# Nanobody replacements against a CRK14 Gnk2-homologous domain

The target is a Gnk2-homologous domain of Arabidopsis thaliana cysteine-rich receptor-like protein kinase 14.

Target sequence: QECGKTGFFVPQSRYETNRGLLLSSLPSNVSARGGFYNSSIGQGPDRVYALGMCIEGAEPDVCSDCIEYASNLLLDTCLNQTEGLAWPEKRILCMVRYSNSSF

Starting nanobody, numbered sequentially along the chain: QVQLVESGGGLVQTGDSLRLSCAASGRTRLSLTAGWFRQAPGKERELVAAISYSGRRTYYADFAKGRFTISRDNAKNMLYLRMSSLKPEDTAVYYCAANDNVELTIDPEEYEYWGQGTQVTVSS

Modelled complex:
């Protein structure tokens, strides 16, 4: 995974709460929409944007599992960065990205 | 680097139940796929059960079906194997293993991380 270097949020901030809520929503939303989903939560400086995607043809349960793994990897390793990107290292079956700026 | 440590093995009697635990430590969580293998003296290491990250997909070897249950707790970085109706042929060293691939594979060469093993001995 890669954690951003451009900004940091305060622990227990509204941004951190919004990141957690948005990333936790990705596994079901990505798999239900054929392997691609982007969304945002929050307002102004607390707004978080996120994207999840799976390779074409991935079974819904495989996609959901991969997105859940990548989302939790970000939560555990990008402790206070406003941006992050994660994927499984052996085979890029899915990816998850979050940012404080739209993309 | 992931370190895996098994616990919960021991000496039990035929028909008993036993719960094995595997703690993952270090900077990372348990990998995308985790599983239990076993190796009896003079035999090759064989898959007992494997589980996906979410736990929604599992695989069991034929000898384990109906008797063993694999589970994981990602918040605690723990993997478990509940074994019931144990038989003398279940006697083996049991290993926790993990890999960063979505596929539930029986091939031990596909697993990158291994514990040191815990002995389970089932007496008649």
């Amino acid at each position: 995974q890669e954690c951003g270097k451009t900004g940091f949020f305060v622990p227990q901030s509204r941004y951190e709460t919004n990141r957690g809520l948005l990333l936790s929503s990705l596994p079901s939303n990505v798999s239900a929409r054929g392997g691609f989903y982007n969304s945002s939560i929050g307002q102004g400086p607390d707004r978080v944007y996120a994207l999840g995607m799976c390779i074409e043809g991935a079974e819904p349960d495989v996609c959901s599992d991969c997105i859940e793994y990548a989302s939790n990897l970000l939560l555990d390793t990008c402790l206070n960065q406003t941006e992050g990107l994660a994927w499984p290292e052996k085979r890029i079956l899915c990816m998850v990205r979050y940012s404080n700026s739209s993309f | 680097q992931v370190q895996l440590v098994e616990s919960g093995g021991g000496l039990v009697q035929t028909g008993d139940s036993l719960r094995l635990s595997c703690a993952a430590s270090g900077r990372t969580r348990l990998s995308l796929t985790a599983g239990w293998f076993r190796q009896a003296p003079g035999k090759e290491r064989e898959l007992v059960a494997a589980i996906s990250y979410s736990g929604r997909r599992t695989y069991y070897a034929d000898f384990a079906k109906g008797r063993f249950t694999i589970s994981r707790d990602n918040a605690k970085n723990m993997l478990y194997l509940r074994m019931s109706s144990l038989k003398p042929e279940d006697t083996a060293v049991y290993y926790c293993a993990a890999n960063d691939n979505v596929e539930l594979t029986i091939d031990p060469e596909e697993y990158e991380y291994w514990g040191q093993g815990t002995q389970v001995t089932v007496s008649s």

All structures and binding effects described here come from computation rather than experiment.

## CDR2 and neighboring loops

Trial 1 makes Y53K+R56K+V102N+E103P in the starting nanobody, the first template. In CDR2, Y53 touches target D65, E68, Y69 and N72, while R56 bonds to target S64 and E68. In CDR3, V102 rests on target V62 and L93, and E103 pairs with target R91. The set is predicted to weaken binding greatly. No reliable pose emerges, and the loss cannot be assigned to one replacement.

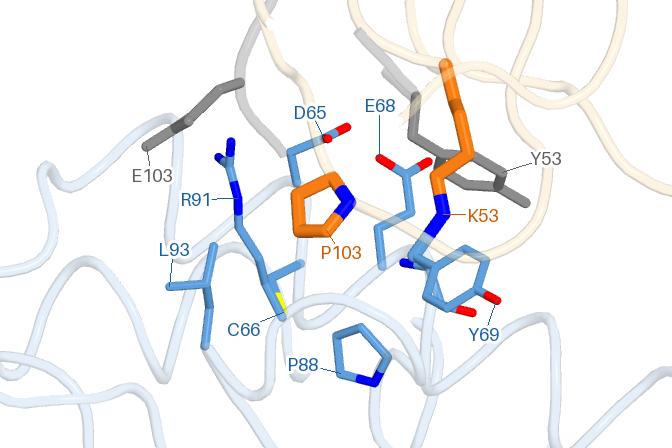
Y53K and E103P near target D65, E68, Y69 and R91, with old side chains gray, new ones orange and target residues blue. These views use one predicted model apiece and draw its polar contacts as dashes; a bond that most other predictions lack is treated as absent in the text.

Trial 2 tests Y53R alone. The tyrosine lies against target E68 and Y69 and hydrogen-bonds to N72. The calculation disfavors the replacement and yields no dependable pose. Although nearby target residues are acidic, a positive charge apparently cannot substitute for the ring's fit.

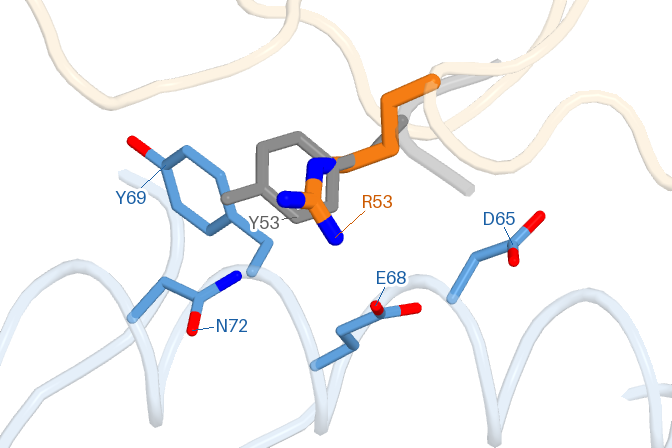
Y53R beside target D65, E68, Y69 and N72.

Trial 3 combines L32E+E110T. L32 in CDR1 sits against target Y69 and P88, and E110 in CDR3 has a backbone hydrogen bond with target K90. The pair is computed to be unfavorable, with an uncertain pose. Placing a charge against nonpolar rings is a plausible cost, though E110T may contribute.

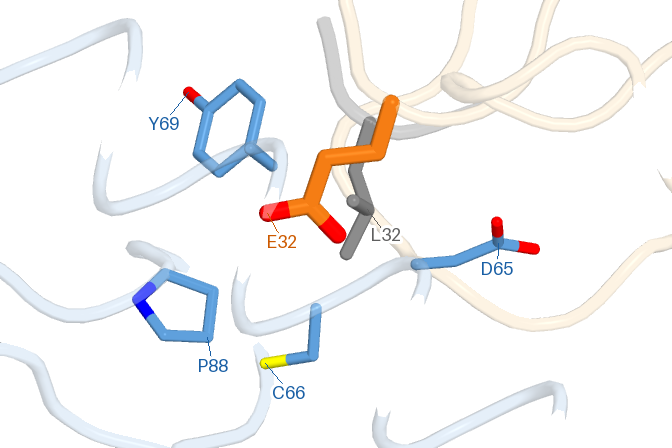
L32E beside target Y69 and P88.

Trial 4 makes Y53F+G55D+R56N+E103T. Y53 hydrogen-bonds to target N72, G55 grazes D65, R56 bonds to S64 and E68, and E103 pairs with R91. These replacements are strongly disfavored by the calculation, and the pose is unresolved. Losing the hydroxyl and the charge pairs could hurt, as could adding an acid beside target D65.

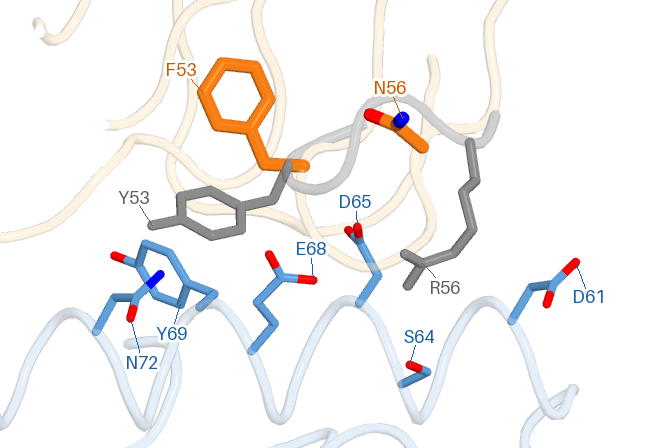
Y53F and R56N, overlaid on the template's pose, near target S64, D65, E68 and N72.

Trial 5 introduces S54P, where the serine hydrogen-bonds to target D65 through both backbone and side chain. Predicted binding diminishes sharply, and no trustworthy pose remains. Proline has neither a hydroxyl nor a backbone NH, so it probably cannot engage this aspartate, and it may also distort CDR2.

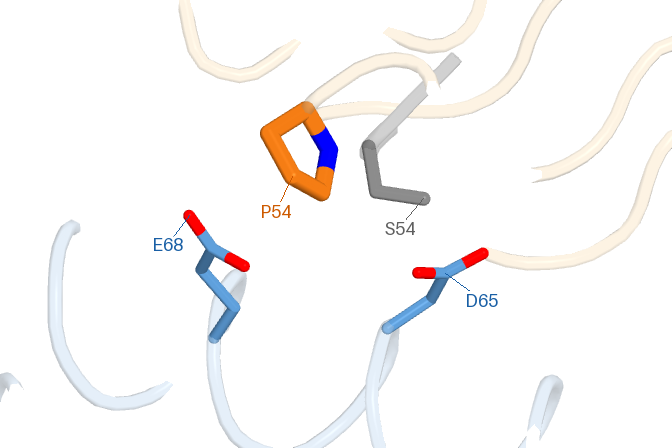
S54P beside target D65 and E68.

## CDR3 position 106 and CDR1 position 32

Trial 6 makes I106F at a CDR3 position with no persistent target contact. Predicted binding is essentially unchanged, and the template stays. The phenylalanine also makes no lasting contact, which likely explains the indifference.

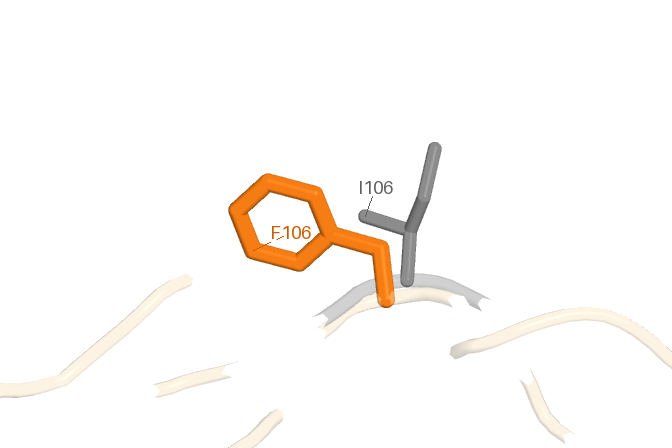
I106F, with no target residue near enough to be drawn.

Trial 7 tests L32W, enlarging the leucine that touches target Y69 and P88. The replacement is predicted to weaken binding. Tryptophan reaches only Y69, and binder D100 loses its hydrogen bond to that tyrosine. The indole may be too bulky for the space.

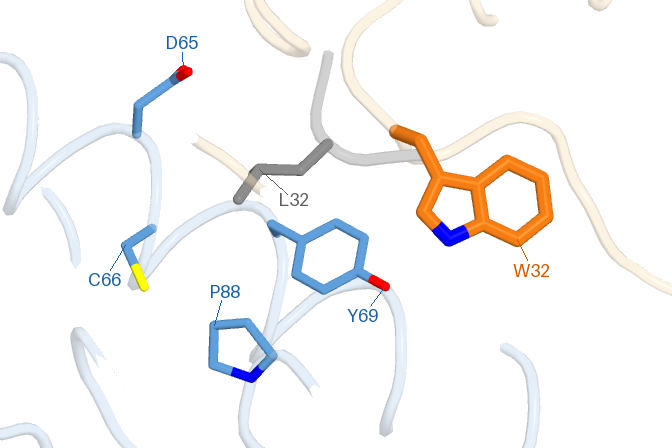
L32W beside target Y69 and P88.

Trial 8 replaces the same leucine, against target Y69 and P88, with its isomer: L32I. This is favored by the calculation and becomes the template. Isoleucine keeps Y69, binder V102 trades target V62 for C66 and P88, and binder R57 reaches target D61. The backbone bond from binder S54 to target D65 disappears.

Residue 32's contact with target P88 and binder D100's hydrogen bond are lost here just as with tryptophan, so those losses cannot explain the difference. A compact, branched side chain may let the neighboring loops settle better.

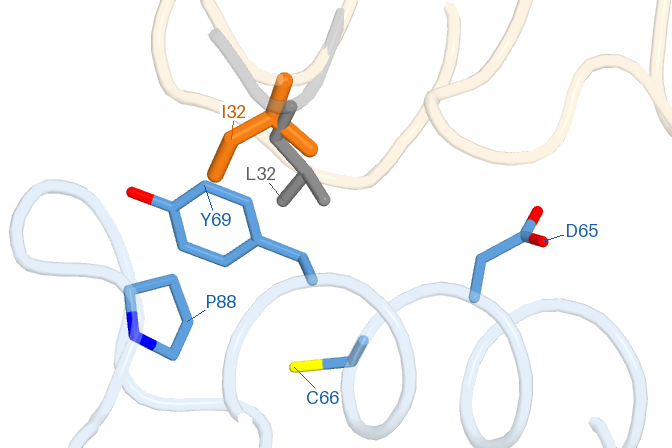
L32I near target C66, Y69 and P88.

## The target's basic loop and acidic helix

Trial 9 makes N101L+E112D in CDR3. N101 only brushes target K90 and R91, while E112 lies along K90 and forms a salt bridge with it. The pair is predicted to boost binding and joins the template. L101 now rests against both basic residues, and the shorter D112 keeps the salt bridge. Leucine plausibly benefits from the hydrocarbon stems of lysine and arginine, although neither replacement is tested alone.

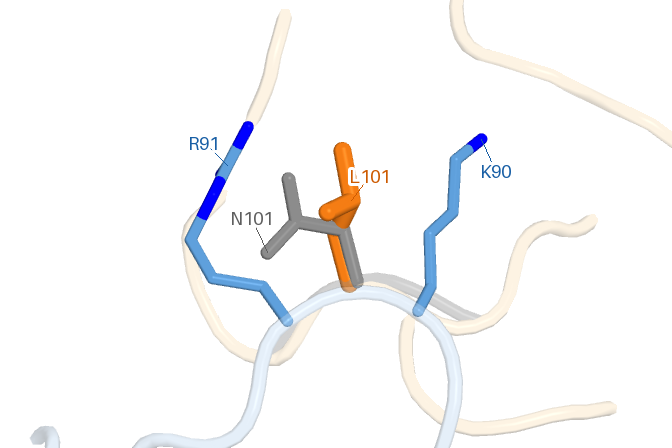
N101L beside target K90 and R91.

Trial 10 combines R29K+S52R+S54Q+R56K. In the current template, R29 in CDR1 only grazes target L73. S52 and S54 hydrogen-bond to target D65, and R56 bonds to S64, D65 and E68. The combination is computed to be unfavorable.

In a shifted pose, K29 pairs with target D76, R52 with D61 and D65, and Q54 bonds to S64, D65 and E68. However, K56 disengages, and binder R57 trades its salt bridge with target D65 for one with D61 and leaves V62. The longer side chains may displace an arrangement that already fits well.

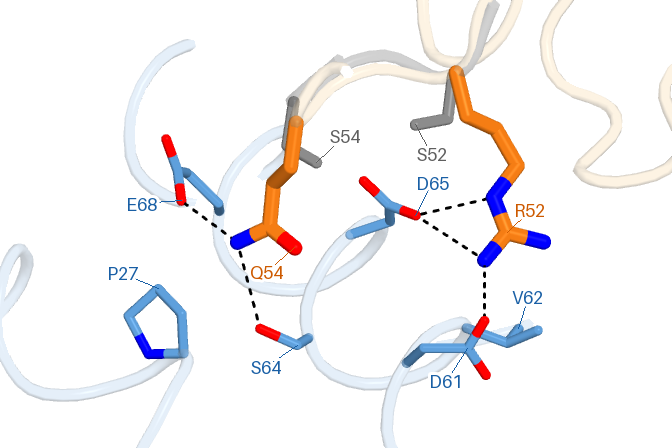
S54Q and S52R near target D61, S64, D65 and E68.

Trial 11 makes D100E+V102K. D100 touches target K90, and V102 now nestles among target V62, C66, P88 and L93. The calculation heavily disfavors the pair. E100 gains hydrogen bonds to the backbone of target E89 and K90, but K102 retains only V62. The pose moves, and binder R56 loses target S64 and E68. Lysine in a nonpolar patch is the likelier cause, though it is not isolated.

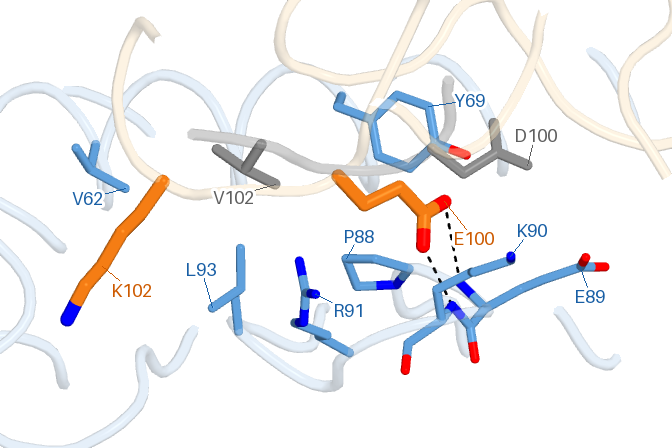
D100E and V102K near target V62, P88, E89, K90 and L93.

Trial 12 introduces I32G+Y53H+S54I+R56L. I32 and Y53 both lean on target Y69, S54 bonds to D65, and R56 engages S64, D65 and E68. A large drop in binding is predicted, and the binder finds no well-defined pose. The set probably strips away both packing around target Y69 and polar partners for the helix's acids.

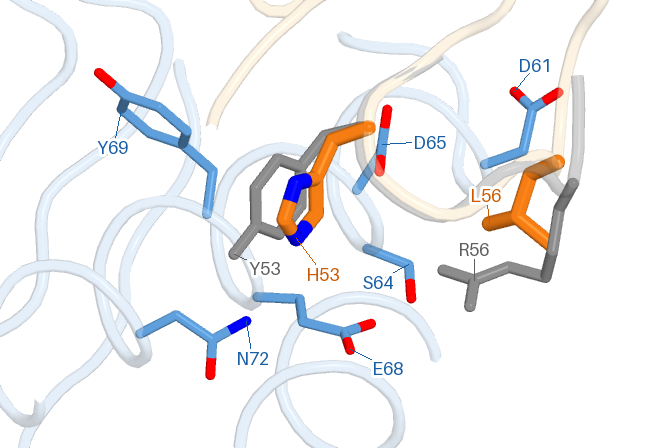
Y53H and R56L near target S64, D65, E68 and Y69.

## The edges of CDR1 and CDR3

Trial 13 makes R29L+L30I+D100L+L101D. R29 grazes target L73, L30 has no lasting contact, D100 touches target K90, and L101 lies against K90 and R91. The calculation finds no appreciable change, so the template stays. L29 meets target Y69 and L73, I30 remains free, L100 keeps K90, and D101 adds a salt bridge to R91. Binder E103 loses target L93. The contacts do not explain why the gains bring no net benefit.

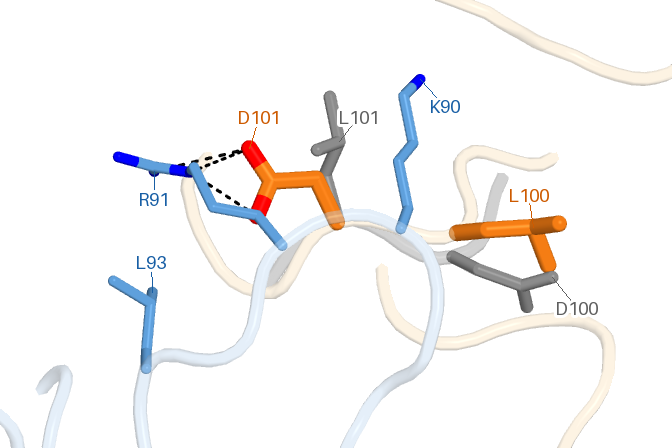
L101D and D100L near target K90, R91 and L93.

Trial 14 combines R29I+L30T+S52G+D100L. As before, R29 skims target L73, L30 is free and D100 touches target K90, while S52 hydrogen-bonds to target D65. The set is predicted to strengthen binding and is carried forward as the template.

I29 lies across target Y69, N72 and L73, T30 stays free, and L100 keeps K90. G52 gives up the serine's bond, but binder Y53 and S54 regain backbone hydrogen bonds to target D65. Glycine may let CDR2 sit closer while isoleucine covers a largely nonpolar stretch of helix. No single replacement can take the credit.

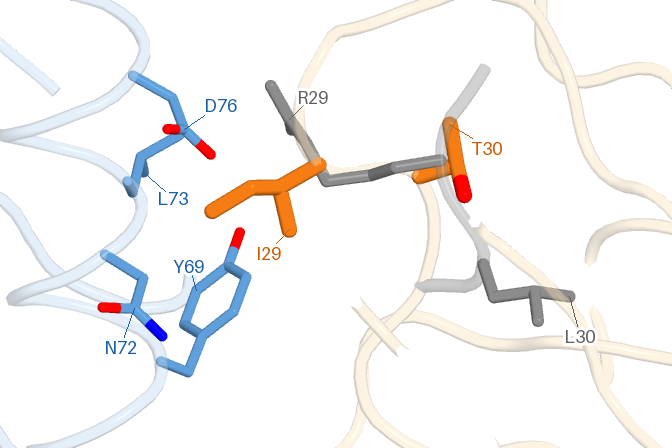
R29I and L30T, with the old binder overlaid on the new pose, near target Y69, N72, L73 and D76.

## CDR2 and the flanks of CDR3

Trial 15 makes S54Y+E110W. S54 bonds to target D65 through backbone and side chain, and E110 holds target K90 by a backbone bond and a salt bridge. The pair is computed to be highly unfavorable. Y54 spreads over target D65, E68 and Y69 and bonds to N72, while W110 merely rests against K90. Binder I29 loses target N72 and L73, and binder Y53 loses its backbone bond to D65. The added aromatic surface apparently cannot repay the lost polar anchors.

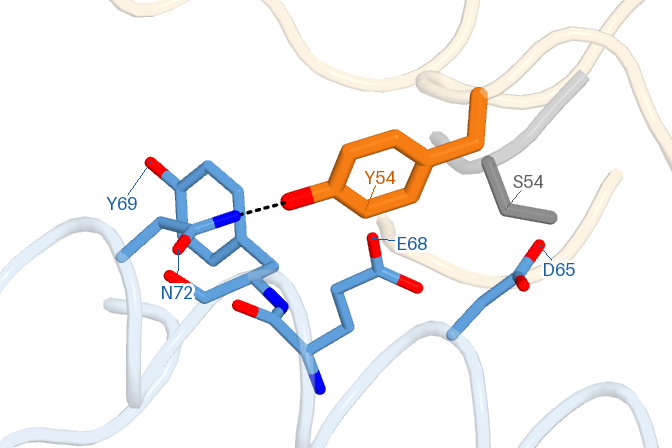
S54Y beside target D65, E68, Y69 and N72.

Trial 16 introduces G52N+Y53I+R57N+L100M. G52 skims target D65, and Y53 spans D65, E68, Y69 and N72. R57 lies along target D61 and V62 and pairs with D65, while L100 touches K90. These replacements are predicted to diminish binding severely, leaving no credible pose. Removing both the ring and the arginine likely undermines CDR2's hold on the helix.

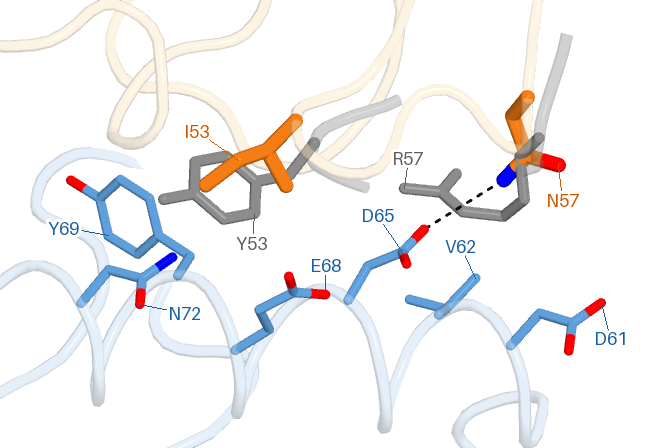
Y53I and R57N near target D61, V62, D65, Y69 and N72.

## The resulting interface

The best design is the template from trial 14, carrying R29I+L30T+L32I+S52G+D100L+N101L+E112D. It has a confidently modelled interface and is strongly favored over the starting nanobody by the calculation.

Final sequence: QVQLVESGGGLVQTGDSLRLSCAASGRTITSITAGWFRQAPGKERELVAAIGYSGRRTYYADFAKGRFTISRDNAKNMLYLRMSSLKPEDTAVYYCAANLLVELTIDPEEYDYWGQGTQVTVSS

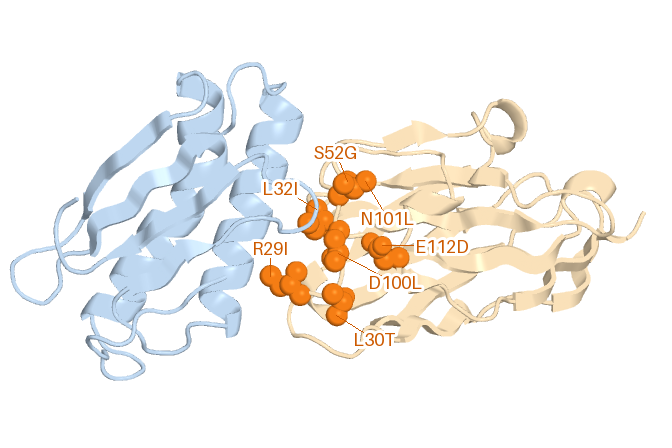
The final complex, with the target pale blue, the binder pale orange and side chains that differ from the start shown as orange spheres.

Along the target's helix, the predictions favor a CDR2 built around target D65. Binder Y53 supplies a ring against target E68 and Y69 and a hydrogen bond to N72, S54 supplies a small hydrogen-bond donor, and R56 and R57 supply positive charge. The single replacements support Y53 and S54 most directly, while evidence for the arginines and G52 comes from combinations.

On the nonpolar surfaces, the predictions favor compact aliphatic side chains: binder I32 against target Y69, I29 across Y69 and L73, and V102 among V62, C66, P88 and L93. At target K90 and R91, the favored design combines packing from binder L100 and L101 with salt bridges from E103, E110 and D112.

The calculations argue against arginine at binder position 53, proline at 54 and tryptophan at 32. Less directly, they disfavor charge at 32 or 102 and bulk at 52 or 54. Extra contacts are not predicted to help when they come at the expense of the existing hold on the target's acidic helix.